# Mutating a minibinder against a Cytophagaceae YceI family protein

Target sequence: MVNKFYCSISIMLLCFSIQSLAQTKIYRTNNGEISFFSETPIENIDAYSESMSSAINPVNKDVAAVVLITSFKFKNALMQEHFNEKYLESDKYPKATFAGVINEDIDFKKPGSYKITVTGKLTLHGVEQKRTINGLLTIDPNLKLKMKSDFTIKLVDHKIEVPQLVVTKIAETIRISIIAEYELK

Starting binder sequence: EEDDEDVREAMSAEDKELIEELKDYDENLSQMVAAAATGEDGTSAETRASMLRIFKQVKEQIKAERQ

The two are predicted to dock like this:
């Protein structure tokens, strides 16, 4: 009888200890860099944003990112207007978003460079698509985190319509490059 | 499907608070939470829940930093 009571008390104390794990520090950025690139034989399409917001939870490996479509700068103002108004319809779909999980077990307290994959969903032009994205996660000796990633998307997968008159300036496949430095808070 | 329409029309007080607290820190996150709470960006309910979960954690960090 006494041993049963002590065992029950010990289990309850362990449950309370587990429940006290509430304050996870999160890696954050609000100035991530995204390049949007399409090679064509005539004119390359190159757009750049430095306004990607992102968070990484190092405990559960959750990743979220968001960028305003209108934050992308183009060298050509007409191309920028078409990109925002006709192709991505930024008034209706103002953001590109990603939510996913890092697949690998990473010790965020150990400096190094780690090849990772992130499986999640990219929403662009109001269309959500499951994607696994490759990345290079670098943790420096001060435990600051840097992410580099390169991947491609197909415009058709996000129902992005490209009028025939501008098809030669926007390819069907878009290369995306991401560089972001996160602060742990 | 019908749950998505109902969510669009009923933004919770918790979601409104999250939007306001993120607004000064990061307008992109605040606007993303607003879109996720209403379902206007085409994301699924599961994806919206995942995004809101991590951004609620960001909100708690910001509140802790300001104390």
């Amino acid at each position: 009888m006494v041993n049963k009571f002590y065992c029950s008390i010990s289990i309850m104390l362990l449950c309370f200890s587990i429940q006290s794990l509430a304050q996870t520090k999160i890696y954050r950025t609000n100035n991530g860099e995204i390049s949007f690139f399409s090679e064509t034989p005539i004119e390359n399409i190159d757009a750049y944003s430095e306004s990607m917001s992102s968070a990484i939870n190092p405990v559960n490996k959750d990743v979220a990112a968001v960028v305003l479509i209108t934050s992308f700068k183009f060298k050509n103002a007409l191309m920028q207007e078409h990109f925002n108004e006709k192709y991505l319809e930024s008034d209706k779909y103002p953001k590109a978003t990603f939510a996913g999980v890092i697949n690998e077990d990473i010790d965020f307290k150990k400096p190094g460079s780690y090849k990772i994959t992130v499986t999640g969903k990219l929403t662009l032009h109001g269309v959500e698509q499951k994607r696994t994205i490759n990345g290079l996660l670098t943790i420096d000796p001060n435990l600051k985190l840097k992410m580099k990633s390169d991947f491609t998307i197909k415009l058709v997968d996000h129902k992005i319509e490209v009028p025939q008159l501008v098809v030669t300036k926007i390819a069907e496949t878009i290369r995306i490059s991401i560089i972001a430095e996160y602060e742990l808070k | 499907e019908e749950d998505d329409e109902d969510v669009r029309e009923a933004m919770s007080a918790e979601d409104k608070e999250l939007i306001e607290e993120l607004k000064d820190y990061d307008e992109n996150l605040s606007q993303m939470v607003a879109a996720a709470a209403t379902g206007e960006d085409g994301t699924s309910a599961e994806t919206r829940a995942s995004m809101l979960r991590i951004f609620k954690q960001v909100k708690e960090q910001i509140k802790a930093e300001r104390q």

The target, a YceI family protein from Cytophagaceae, offered the 67-residue helical binder a site built mostly from strands. Target A55, A64, V66 and A99 supplied a hydrophobic surface, accompanied by charged residues such as R28, D62, K95 and E128. The binder met it mainly through helices 2 and 3 and neighbouring loops. All structures and binding effects described here were computed, and none was measured.

## S44Q and Q61W

Our model estimated that S44Q with Q61W greatly diminished binding relative to the starting design. Binder S44, in a loop, had hydrogen-bonded to target E128. Q61, on helix 3, had hydrogen-bonded to target R28 and the backbone of I26 and K185. The candidate could not be placed reliably, and either enlarged side chain may have been responsible.

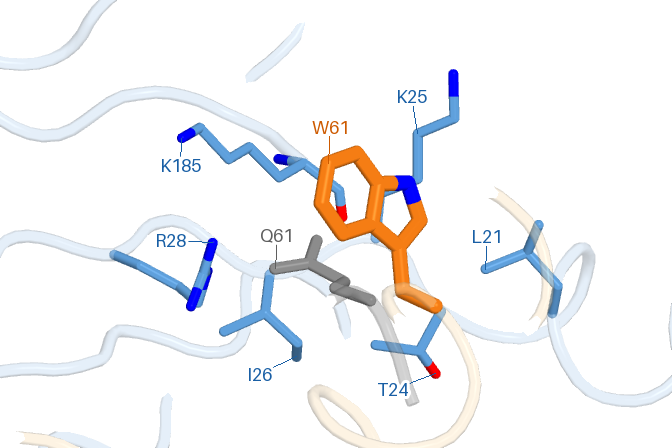
Q61W beside target K25, I26, R28 and K185, with the old side chain gray, the new one orange and target residues blue. Only one of the repeated predictions is pictured each time, with dashes for its possible hydrogen bonds; the discussion ignores those that don't recur across predictions.

## N28D

With N28D, the target was predicted to be held more weakly. Binder N28, on helix 2, had hydrogen-bonded to the backbone of target S51 and touched L68. The new pose was uncertain, but aspartate lacks the amide hydrogen donor, which may have mattered.

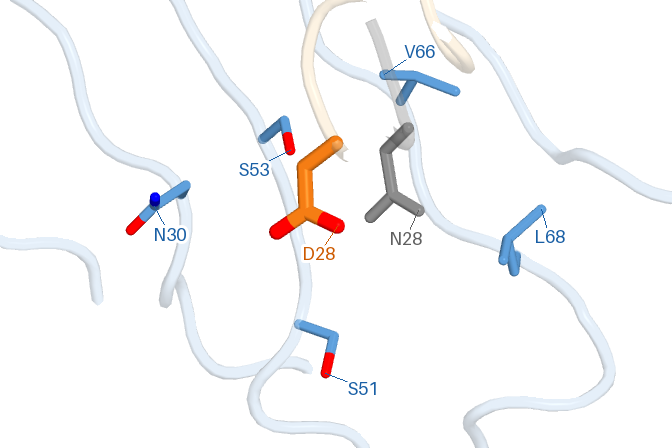
N28D, overlaid on the earlier pose, near target S51, S53 and L68.

## M32W and Q61Y

For M32W with Q61Y, the computed verdict on binding was impairment. Binder M32, on helix 2, had rested against target V66 and K95, while Q61 had supplied hydrogen bonds. No dependable pose emerged to show how either ring fitted.

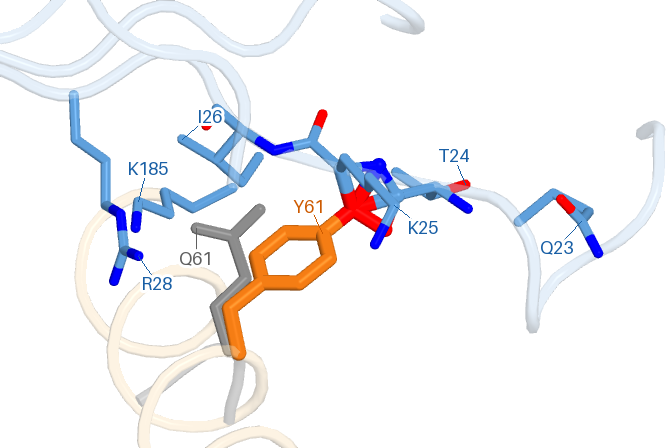
Q61Y near target K25, I26, R28 and K185.

## V58Y

Our model estimated that V58Y diminished binding. Binder V58, on helix 3, had lain against target R28. The candidate's placement was unresolved, though a tyrosine may have needed more room than the position offered.

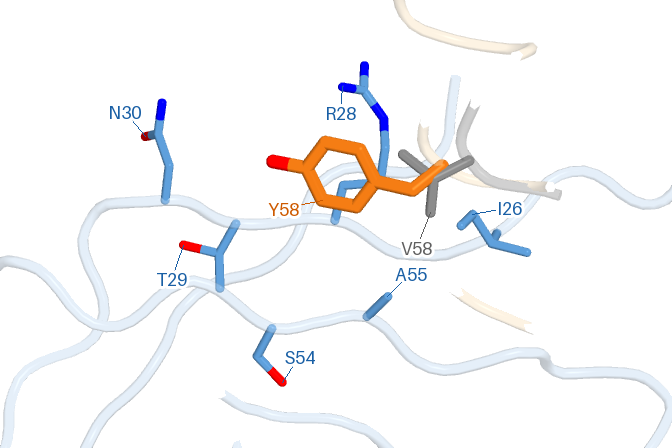
V58Y near target I26, R28 and A55.

## E65Y

With E65Y, the target was expected to be held far more weakly. Binder E65, near the end of helix 3, had formed a salt bridge with target R28 and touched K185. No reliable complex was found, and removing a negative charge beside these basic residues was a plausible cause.

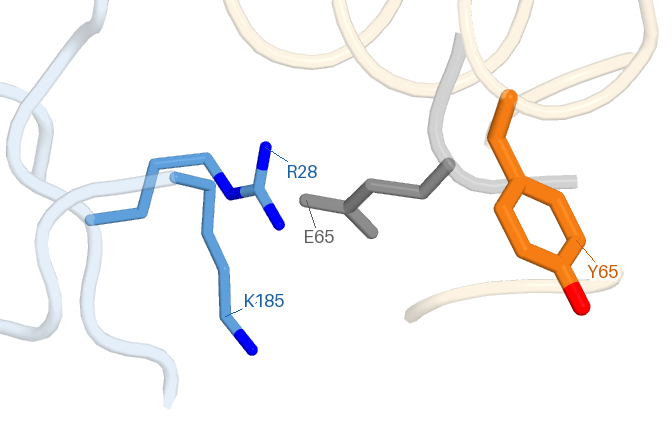
E65Y, overlaid on the earlier pose, near target R28 and K185.

## D26Q and E65Q

The predicted verdict for D26Q with E65Q was severe impairment. Binder loop residue D26 had hydrogen-bonded to target S53, and E65 had paired with R28. The pose became uncertain. Glutamine retains glutamate's size without its charge, so the result fitted a need for an acid at 65, although D26Q could also have explained it.

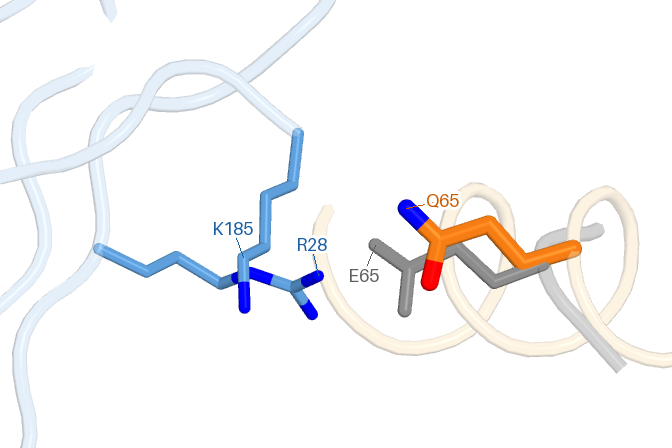
E65Q near target R28 and K185.

## M32Y and Q57S

Our model estimated that M32Y with Q57S greatly boosted binding. Binder Y32 kept the methionine's contacts with target V66 and K95 and also reached T97. On helix 3, S57 still touched target I26 but gave up the glutamine's hydrogen bond to N57.

Elsewhere, binder M51 gained contact with target A64, F55 reached V66, and Y25 made a backbone hydrogen bond to N30, while N28 left L68. The flat ring may have seated the binder better on the strands, but the mutations' shares could not be separated. Both were carried forward in the best design so far.

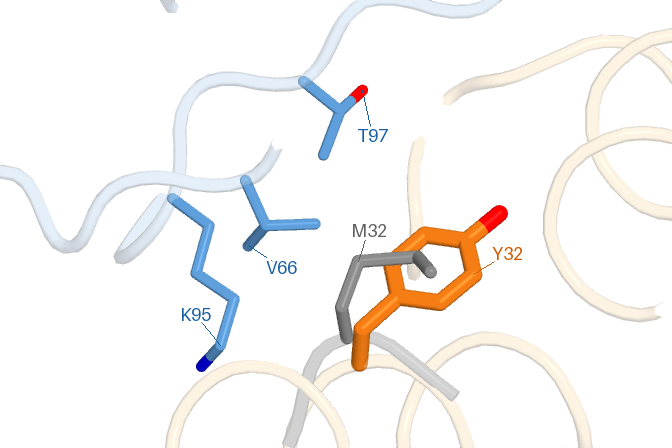
M32Y near target V66, K95 and T97.

## M51F

With M51F added, the target was predicted to be held much more weakly. Binder M51, on helix 3, had nestled against target A64, T97 and A99. The candidate had no trustworthy pose, perhaps because a rigid ring could not follow the surface as flexible methionine did.

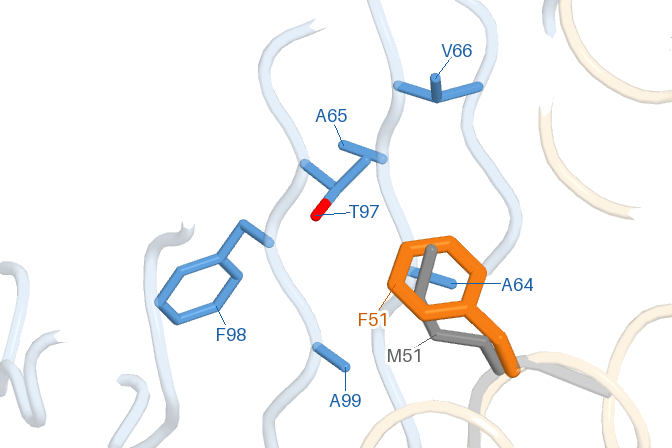
M51F near target A64, T97 and A99.

## V58H

For V58H, the modelled verdict on binding was strong impairment. In the best design so far, binder V58 only grazed target I26, R28 and A55. Those light contacts explained little, and the new pose was uncertain. As with tyrosine, a polar ring may have suited this spot poorly.

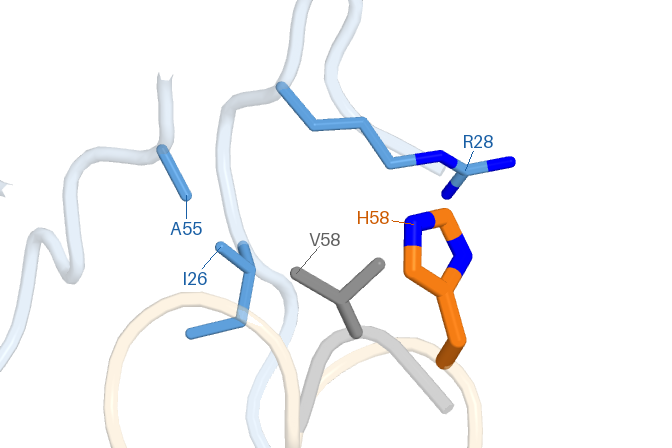
V58H, overlaid on the earlier pose, near target I26, R28 and A55.

## Q31F and M51Y

Our model estimated that Q31F with M51Y sharply diminished binding. Binder Q31, on helix 2, had only brushed target L68 and K95, whereas M51 had sat against A64, T97 and A99. The binder could not be positioned with confidence. The result echoed M51F, but Q31F may have contributed.

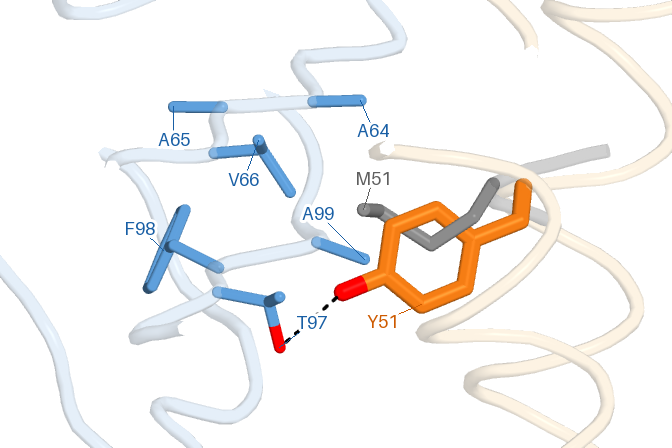
M51Y near target A64, T97 and A99.

## Y32L

With Y32L, the target was expected to be held far less tightly. Leucine still touched target V66 and T97 but lost the tyrosine's contact with K95. Binder N28 regained L68, yet its hydrogen bond to S53 disappeared, as did the contacts of binder Y25 and D26 with target N30. This single mutation suggested that hydrophobicity alone was insufficient at 32, and that tyrosine's shape and reach mattered.

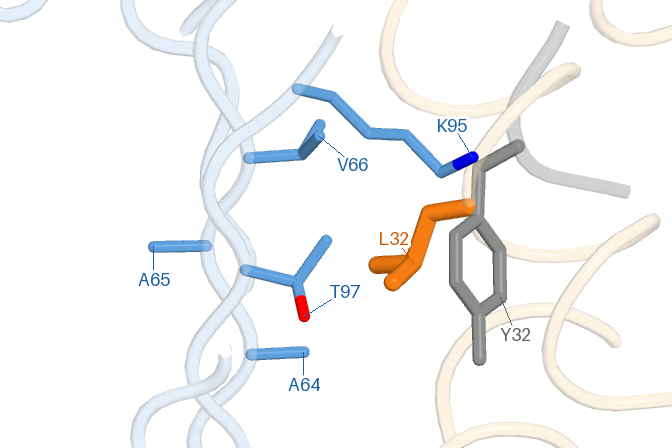
Y32L near target V66, K95 and T97.

## D26A and Q31F

The computed verdict for D26A with Q31F was a large impairment of binding. Binder D26 had touched target N30 and hydrogen-bonded to S53, which alanine's side chain cannot do. Q31 had made only glancing contact. Without a credible pose, neither mutation could be singled out.

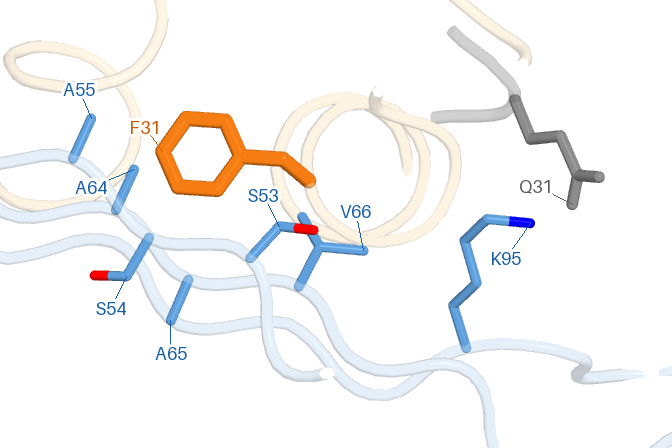
Q31F, overlaid on the earlier pose, near target S53, V66 and K95.

## G42Y and Q61M

Our model estimated that G42Y with Q61M greatly diminished binding. Binder G42, in the loop before helix 3, had skimmed target T123 and G126. At 61, methionine offered similar length without the amide that had bonded to target I26, R28 and K185. That loss was a possible cause, but the pose was unresolved and G42Y was never tried alone.

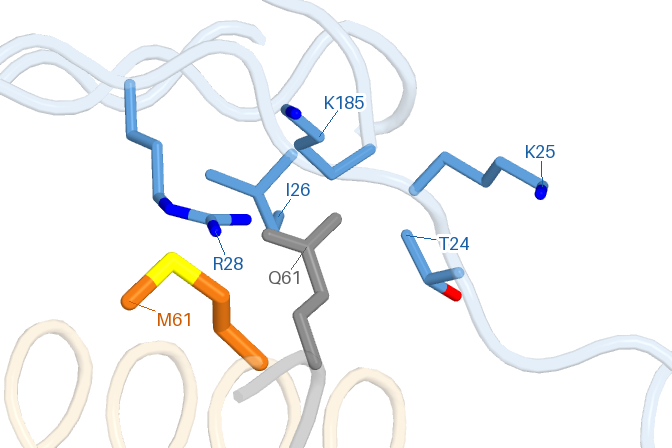
Q61M, overlaid on the earlier pose, near target I26, R28 and K185.

## D41W and Q61Y

With D41W and Q61Y, the target was predicted to be held much more weakly. Binder loop residue D41 had made no lasting target contact, while Q61 had been closely engaged. Again no reliable pose emerged. Suspicion fell on the loss of Q61, although tryptophan could also have disturbed the loop.

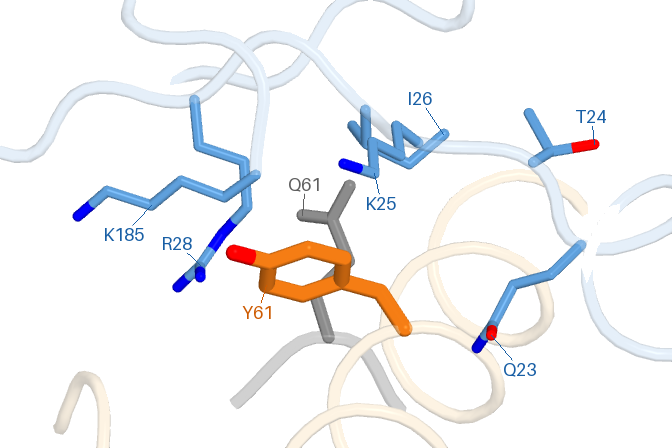
Q61Y near target K25, I26, R28 and K185.

## G42H

For G42H, the predicted verdict on binding was improvement. Where glycine had only skimmed the surface, histidine lay against target Y93 and G126, probably helping by extending the interface to these loop residues. Binder N28 also gained contact with target V66, while Y25 and D26 lost theirs with N30. G42H joined M32Y and Q57S in the best design so far.

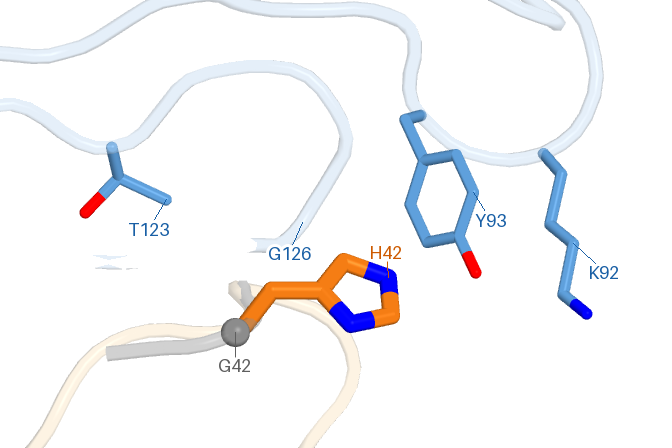
G42H near target Y93, T123 and G126.

## Y32M and V58L

Our model estimated that Y32M with V58L sharply diminished binding. Binder Y32 had been touching target K95 and T97, whereas methionine touched V66 and T97. L58 stayed against target R28, as valine had. Among other shifts, binder H42 lost target Y93, and S44 gained a hydrogen bond to K121. The lost K95 contact resembled Y32L and pointed toward position 32, without clearing V58L.

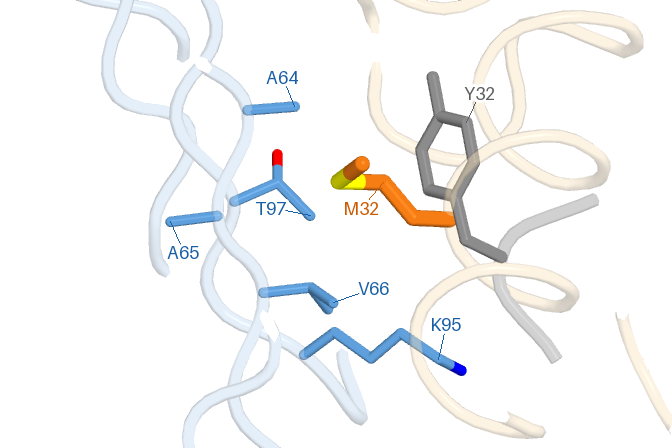
Y32M near target V66, K95 and T97.

## A35E and V58L

With A35E and V58L, the target was expected to be held about equally tightly. On helix 2, glutamate turned a faint contact with target K95 into a salt bridge, and L58 touched I26 as well as R28. Other contacts came and went, including the loss of binder Y25's hydrogen bond to R28 and F55's contact with V66. Leucine seemed tolerable at 58, unless A35E masked a cost. Neither mutation was carried forward.

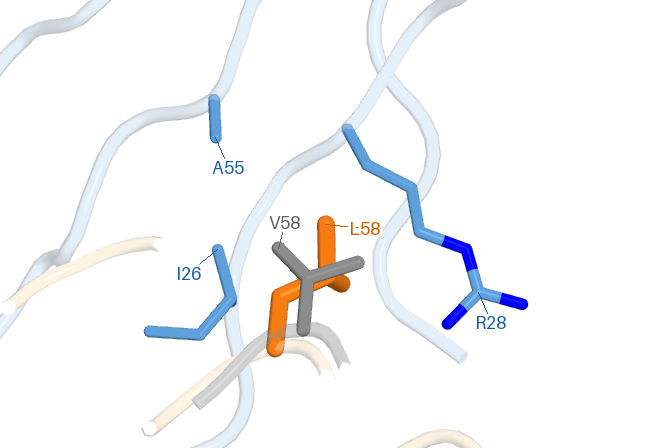
V58L near target I26, R28 and A55.

## The final design

The best design overall carried M32Y, G42H and Q57S. It had a confidently modelled interface and was predicted to bind far better than the starting design.

Final binder sequence: EEDDEDVREAMSAEDKELIEELKDYDENLSQYVAAAATGEDHTSAETRASMLRIFKSVKEQIKAERQ

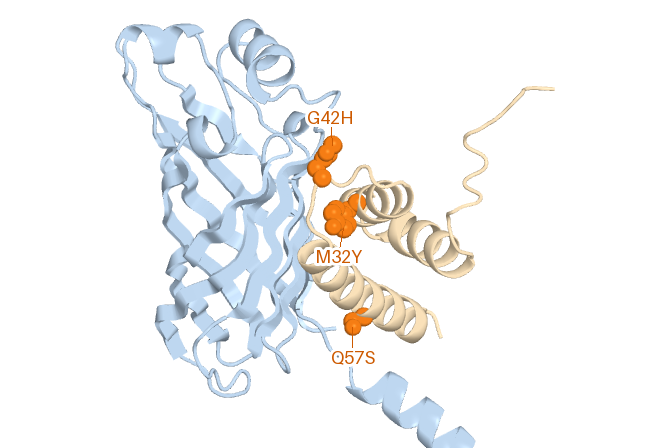
The final complex, with the target pale blue, the binder pale orange and side chains differing from the start as orange spheres.

## What the target wants from a binder

The predictions favored tyrosine at binder position 32, against target K95 and T97, and histidine at 42, against Y93 and G126. Serine at 57 accompanied the largest gain but was never assessed alone. Flexible M51, with I54 and F55, covered the hydrophobic strand surface.

Around target R28, the predictions favored an acid at binder 65, a compact aliphatic residue at 58 and glutamine at 61, although Q61 was only replaced in paired mutations. Near target S51 and S53, they supported keeping the amide of N28 and, less certainly, D26. Binder S44 and T47 hydrogen-bonded to target E128, while E46 and R53 formed salt bridges with K121 and D62.

The mutations to avoid, by these predictions, were rings at 51 or 58, leucine and probably methionine at 32, aspartate at 28, and replacements that removed the amide at 61 or the charge at 65.